# Reshaping an antibody against a DUF2690 protein

The target is a DUF2690 domain-containing protein from *Carbonactinospora thermoautotrophica*.

Target sequence: MLAALTLPLTGSVLVSPAAQAGTTATCHAASCHGKDPNLTGCARDARTVKTAYADDLKIELRYSPTCQAAWGRISNGAVEDEVQIQRSDGASFPRTAITSGHDAYTPMVNDAGYTARACGWEYSWINSSACTGWY

Starting antibody Fv, numbered sequentially along each chain: VH: QVQLVESGGGLVQPGGSLRLSCAASGFLINKFTISWVRQAPGKGLEWVSAISKRGGNIYYADSVKGRFTISRDNSKNTLYLQMNSLRAEDTAVYYCARLPSKRIEKEKDEVWGQGTLVTVSS VL: QSALTQPASVSGSPGQSITISCTGTSSDFGGFFHVSWYQQHPGKAPKLMIYGASYKFSGVSNRFSGSKSGNTASLTISGLQAGDEADYYCSSRRRNKNNRVFGTGTKVEIK

Predicted structure:
């Protein structure tokens, strides 16, 4: 695990620049904004801090303390159901749709110094929507 | 056996009222989206109203908004359509239908009743 | 009340194949899963045949198949039989709307 990277000695322990699933988060707060919570590693320490339901669609607000970032996740859905992360100052991204399977998740928002919520839309015979509380 | 049975149709004058009932058996109506669909004589199908399984969302066609009210009584396992201010164009066979969940692909258990005729005529 | 456009009638001989078209706008189609086809015999309630544009409902013959391309869905009936004489309706959920739209209906005749 040696590279041109800085490392403490084993002592020769390296931080690899990318590649490893479940590595240390690669962003924090502002640098996480708009990024994928799985690719950045922020999902590793994430917790569901708020939950809501739009009919059968489960909507979760996910929060990573390490990244100080939040995002939305939906599950138990179907193709075309949508999720959106919303921040207290009005920052958001376009809705993320389920394109295959039964779940989807949004890009992260920088949550340092803000609150956020997740909103979901279930598109069935009657459309339903709901938002989590703010965290 | 899963079944829906409509009742309450009949002849009524314009401006009159009727209440349709849809009695369900073999399943609980609060576990499905249940709807009213109508078909005027010699015409196609029109989605009239629906109520979501959780009851938080209700749909009405623009042609009936403000005149028709969908409701349900879970203790009687029965869906209702209160129809007020009836017009000649409301003449149709009214079907009650349990709609399939798009989440449960292998159990597309759509169920229709046999319909009840409403005639609005002077 | 807008409706999806279908031909008023389609006819075929026993054993032949026919195709029924169903055309709408992009706002009328909510994706592949939302197009359905119904068969209705006189005096009977509609029966679901195809859902999700191409999936056969339980117990529906393999002679029935569905497809969708752009804003047109198609129902094909192969090996036409007398029992196939009925009215056929397509249905779709409008994108981002709380409603359902039916097609104008197609009468299938065996000649």

Every structure and binding outcome here is computed, not measured.

## 1. Heavy-chain S52L+R54K+R103G

How do these changes affect complex formation? It is predicted to be disfavoured, and no reliable pose emerges. Glycine cannot replace heavy-chain R103's hydrogen bonds to target N76 and H102, one possible cause. The starting design remains the template.

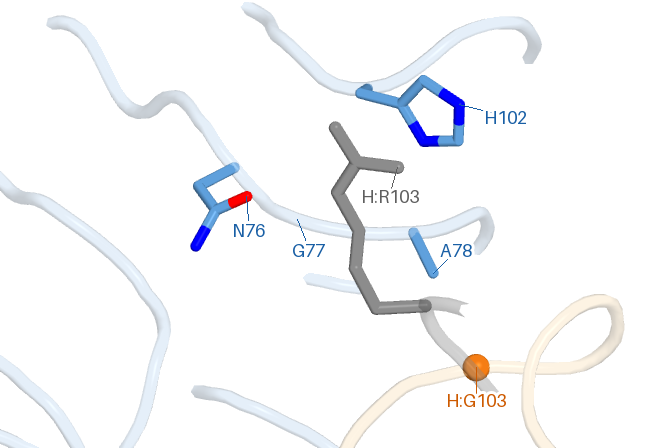
Heavy-chain R103G overlaid on the earlier pose, old side chain gray and new orange, with target N76 and H102 in blue. Here and below, any dashes link polar atoms that lie close in one sampled model; some don't hold up in repeat predictions, and the text doesn't count them.

## 2. Heavy-chain T33E+I104P, light-chain F33Y+H34F

Does this variant bind better or worse? Better, by prediction, and it becomes the template. Heavy-chain T33 simply rests against target I126, whereas glutamate hydrogen-bonds to target S124 and the I126 backbone and contacts W125. Light-chain F34 also meets target S124 and W125, where histidine only grazes Y123. A fuller grip on this loop may explain the gain.

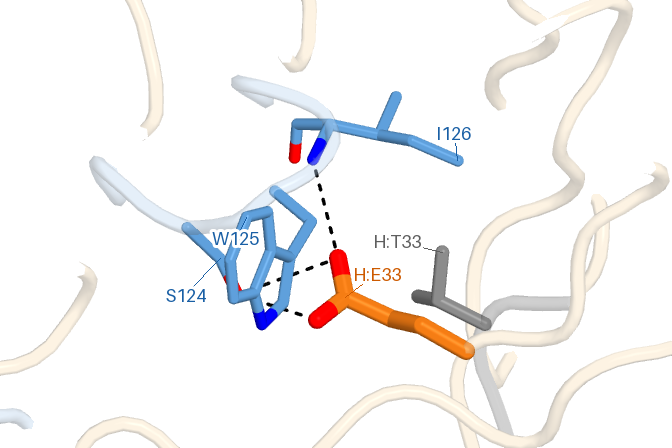
Heavy-chain T33E beside target S124, W125 and I126.

## 3. Heavy-chain S52R+R103Y, light-chain R100Y

Is this a stronger binder? No, it is predicted to be far weaker, with no dependable pose. The changes put three template contacts at risk: heavy-chain S52 with target D55, heavy-chain R103 with target H102, and light-chain R100 with target W125.

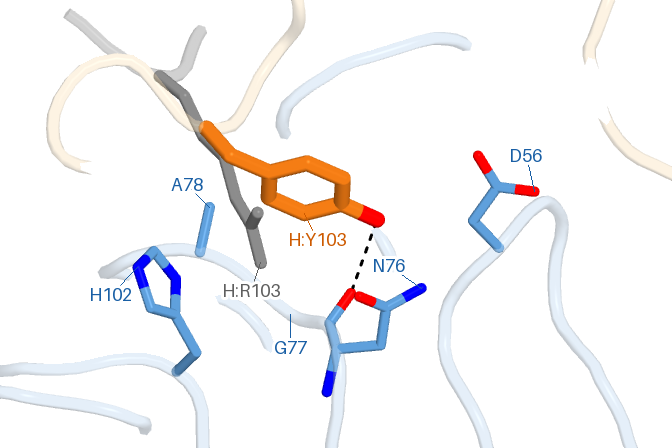
Heavy-chain R103Y near target N76, G77 and H102.

## 4. Heavy-chain R54S+G56R+N57F

Should these changes worry us? No, they are expected to enhance binding greatly, and this becomes the template. Heavy-chain S54 gives up arginine's salt bridge to target D56 but hydrogen-bonds to the D55 side chain. Heavy-chain R56 reaches the backbone of target Y53 and A54, which glycine does not. Heavy-chain F57 trades a hydrogen bond to target S128 for broader packing across A54, D55 and S128. All three may contribute.

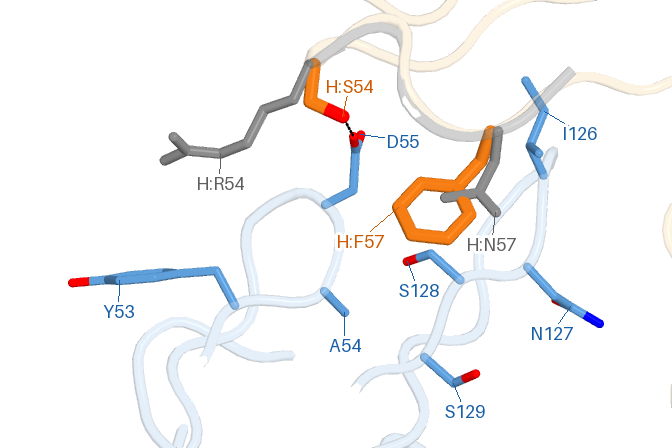
Heavy-chain N57F+R54S with target A54, D55 and S128.

## 5. Heavy-chain F57L+L99F+R103A

Does this combination damage the interface? Yes, predicted binding suffers badly, and the pose is uncertain. Alanine cannot make arginine's hydrogen bonds to target N76 and H102, leucine may cover target A54 less well, and phenylalanine may crowd target W125.

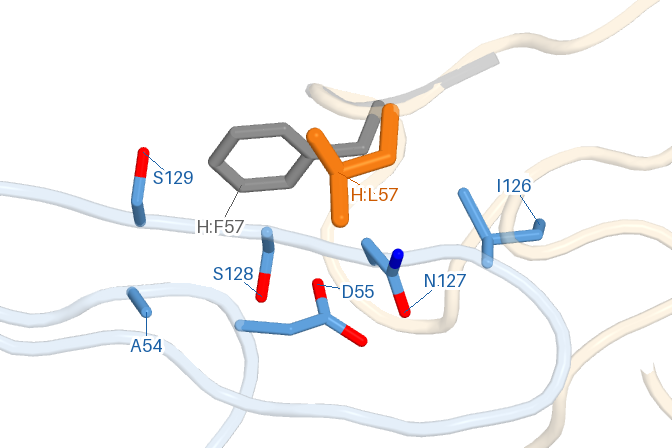
Heavy-chain F57L overlaid on the earlier pose, near target A54, D55 and S128.

## 6. Heavy-chain S52G+L99H, light-chain R94D

What happens to complex formation here? It is predicted to be favoured, so these changes join the template. Heavy-chain G52 loses serine's hydrogen bond to target D55, heavy-chain H99 keeps leucine's contact with target W125, and light-chain position 94 stays off the target. Those contacts don't explain the gain. It may be indirect, since light-chain Y33 and R95 both gain contacts with target E80.

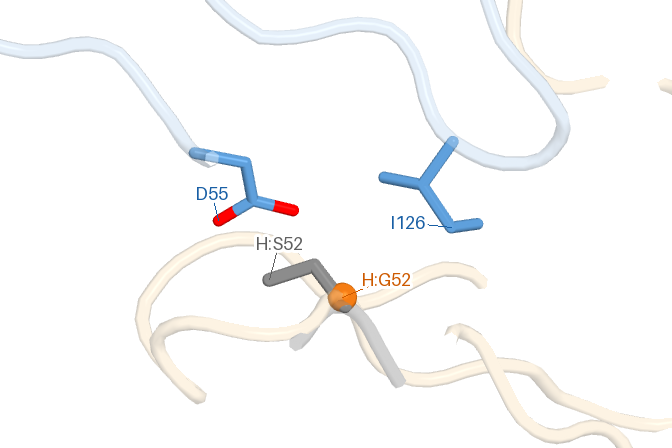
Heavy-chain S52G beside target D55 and I126.

## 7. Heavy-chain G52V+S54R+E105L, light-chain Y51S

Better or worse than the template? Much worse, the model predicts. Heavy-chain R54 regains its salt bridge to target D56 but loses serine's side-chain hydrogen bond to D55. Meanwhile, target W125 loses packing from light-chain Y51 and heavy-chain E33, which may outweigh the new charge pair.

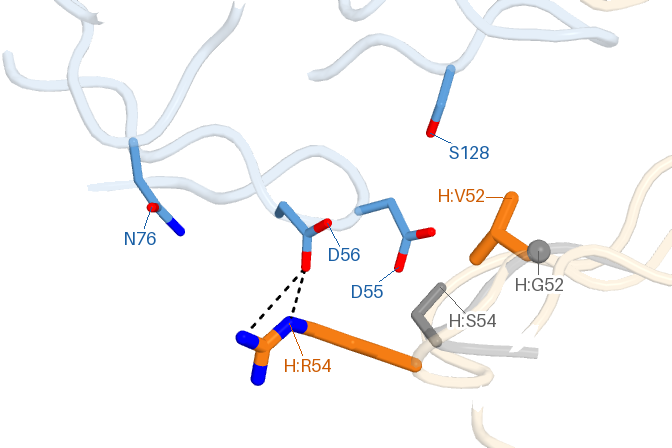
Heavy-chain S54R+G52V near target D55 and D56.

## 8. Heavy-chain G52K+F57H, light-chain Y51E

Does this variant hold on more tightly? No, computed binding is weaker. Heavy-chain K52 adds a salt bridge to target E122, and heavy-chain H57 adds hydrogen bonds to the target backbone. But light-chain E51 drops tyrosine's contact with target W125, so lost aromatic packing may matter more.

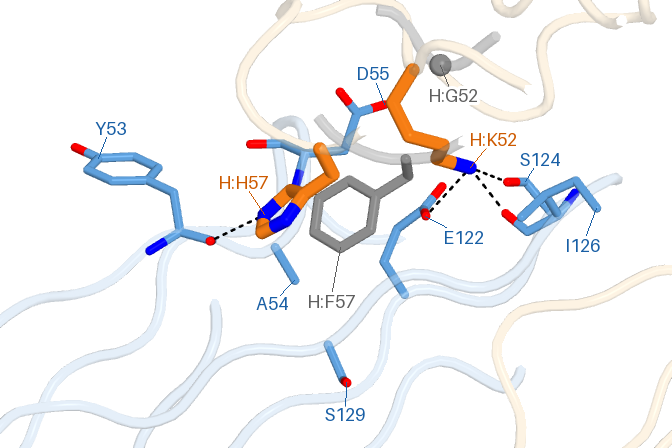
Heavy-chain F57H+G52K with target Y53, D55 and E122.

## 9. Heavy-chain K53Y+S54E, light-chain R100M

Is there cause for concern? Yes, binding is predicted to worsen sharply. Heavy-chain Y53 forfeits lysine's salt bridge to target D56, and heavy-chain E54 loses the hydrogen bonds to target D55, plausibly through charge repulsion. Light-chain M100 still lies against target W125.

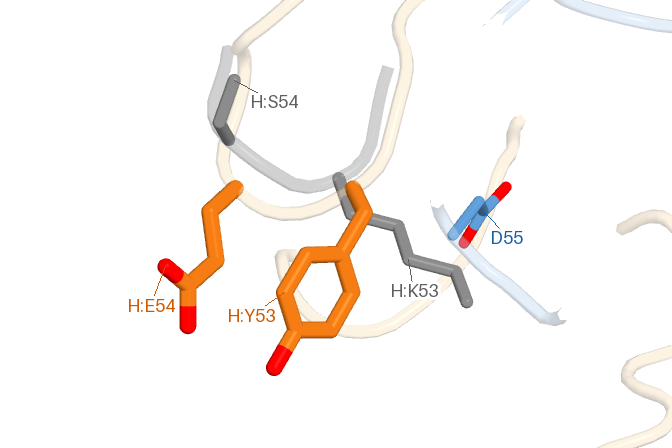
Heavy-chain K53Y+S54E near target D55, with the old binder overlaid on the new pose.

## 10. Heavy-chain G52F+S54A+P100V+K102L

Do these changes harm the interface? Yes, modelled binding falls steeply, with no trustworthy pose. Leucine cannot reproduce heavy-chain K102's salt bridge to target D81, and alanine lacks the hydroxyl that engages target D55. Either loss could contribute.

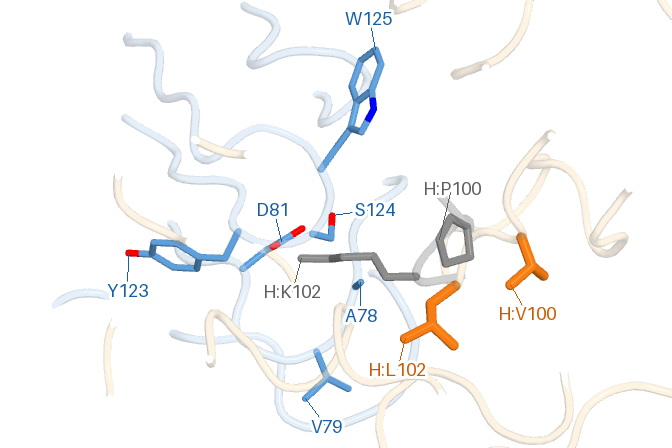
Heavy-chain K102L+P100V near target D81, Y123 and W125.

## 11. Heavy-chain E33M+E105M, light-chain F34M

How does complex formation respond? It is predicted to be strongly disfavoured. Heavy-chain M33 touches target I126 but makes none of glutamate's hydrogen bonds to target S124, W125 and I126. Light-chain M34 also lets go of target S124. This loop seems to need polar partners as well as packing.

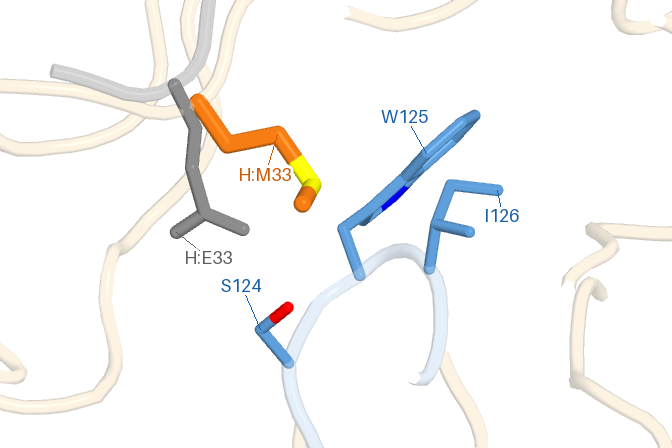
Heavy-chain E33M beside target S124, W125 and I126.

## 12. Heavy-chain S54H+G55H, light-chain K97H

Does binding improve or drop? It is predicted to drop a long way. Heavy-chain H54 keeps its backbone hydrogen bond to target D55 but loses serine's side-chain bond, while the other histidines contribute little contact. Heavy-chain R56 also releases target A54, suggesting that the added bulk disturbs the binder's loop.

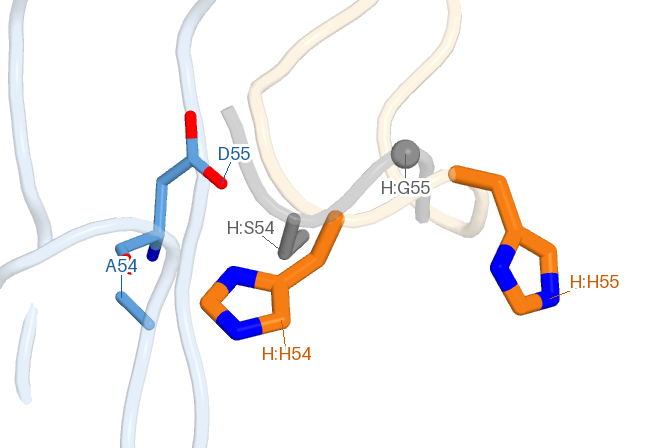
Heavy-chain S54H+G55H near target A54 and D55.

## 13. Heavy-chain F57Q, light-chain F34Y+R93F

Is this variant stronger? No, it is modelled as much weaker. Heavy-chain Q57 loses the ring's contacts with target A54 and D55, and neighbouring R56 loses its bonds to the target backbone. Light-chain F93 touches target N127 but cannot donate arginine's hydrogen bonds. Both chains may share the cost.

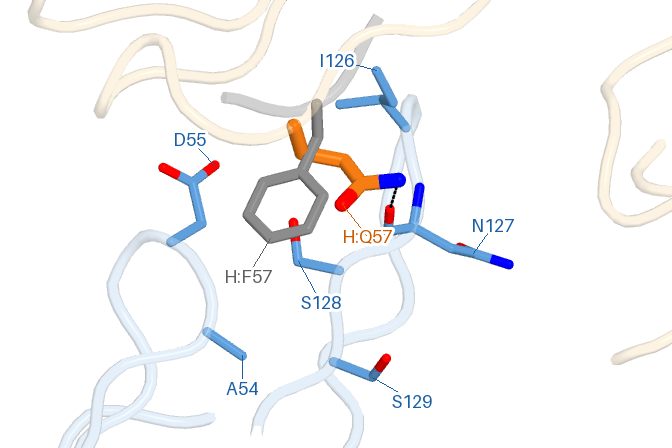
Heavy-chain F57Q with target A54, D55, I126 and S128.

## 14. Heavy-chain S54D+F57W+P104D

Should we be wary of this set? Yes, binding is expected to worsen greatly. Replacing serine with aspartate puts a negative charge beside target D55, where repulsion is likely. The larger heavy-chain W57 leaves target A54 and D55, lying against S128 and S129.

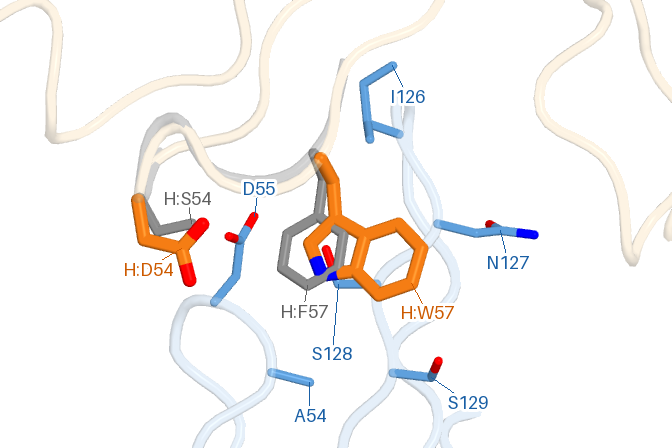
Heavy-chain F57W+S54D near target D55, S128 and S129.

## 15. Heavy-chain E33S+S54P, light-chain Y33G

Does the interface suffer? Yes, severely in the prediction, which settles on no clear pose. Serine may be too short to reach target S124, proline lacks hydrogen-bond donors for target D55, and glycine removes the ring lying against target E80 and Y123.

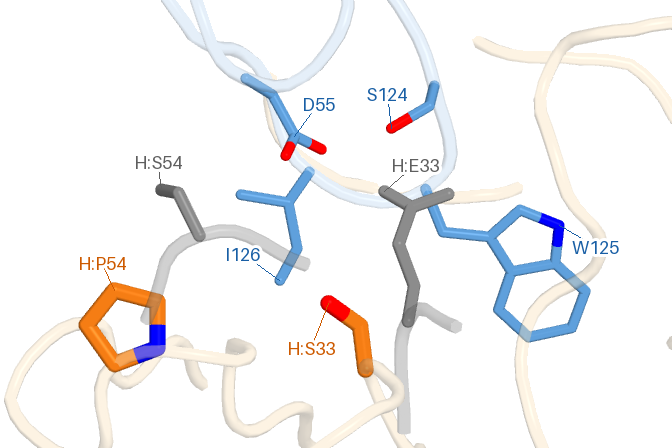
Heavy-chain E33S+S54P with target D55, S124 and W125.

## 16. Heavy-chain G55H+R103K+P104I

What do these changes mean for complex formation? It is predicted to be disfavoured. Heavy-chain K103 finds a salt bridge to target D56 and a bond to the N76 backbone, but abandons target H102. Arginine's flat, branched tip may suit this site better than charge alone. Neither of the other new residues makes lasting contact.

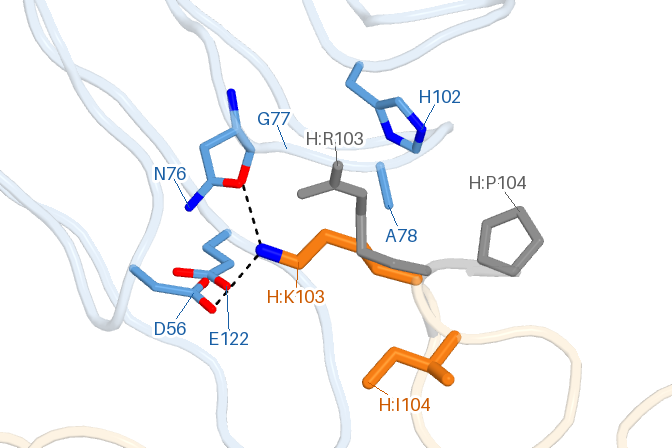
Heavy-chain R103K+P104I near target D56, N76 and H102.

## What this target wants

The best design is variant 6, which also carries the changes from variants 2 and 4. It is predicted to bind far better than the start.

Final sequence: VH: QVQLVESGGGLVQPGGSLRLSCAASGFLINKFEISWVRQAPGKGLEWVSAIGKSGRFIYYADSVKGRFTISRDNSKNTLYLQMNSLRAEDTAVYYCARHPSKRPEKEKDEVWGQGTLVTVSS VL: QSALTQPASVSGSPGQSITISCTGTSSDFGGFYFVSWYQQHPGKAPKLMIYGASYKFSGVSNRFSGSKSGNTASLTISGLQAGDEADYYCSSRDRNKNNRVFGTGTKVEIK

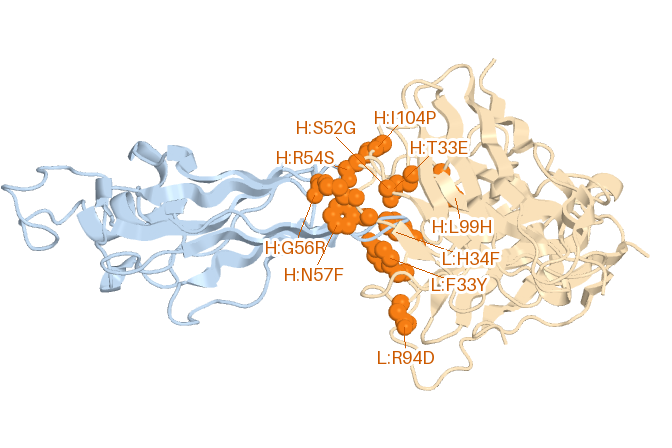
The final complex, target pale blue and binder pale orange, with side chains that differ from the start as orange spheres.

Because every variant combines changes, preferences at single positions are inferences.

Around target S124 to N127, the predictions favour hydrogen-bonding partners at heavy-chain E33 and light-chain R93, with rings such as heavy-chain H99 and light-chain F34 and Y51 supplying packing. Around target Y53 to D56, they favour a heavy-chain loop with tiny G52, positive K53, small polar S54, long hydrogen-bond donor R56 and a phenyl ring at F57. Elsewhere, they favour basic side chains: heavy-chain K102 for target D81, light-chain R95 for target E80 and E82, and heavy-chain R103 for target N76 and H102.

The predictions argue against bulk at heavy-chain 52, acidic or large residues at heavy-chain 54, replacing heavy-chain E33 or R103, and giving up packing on target W125, even when a new salt bridge comes in exchange.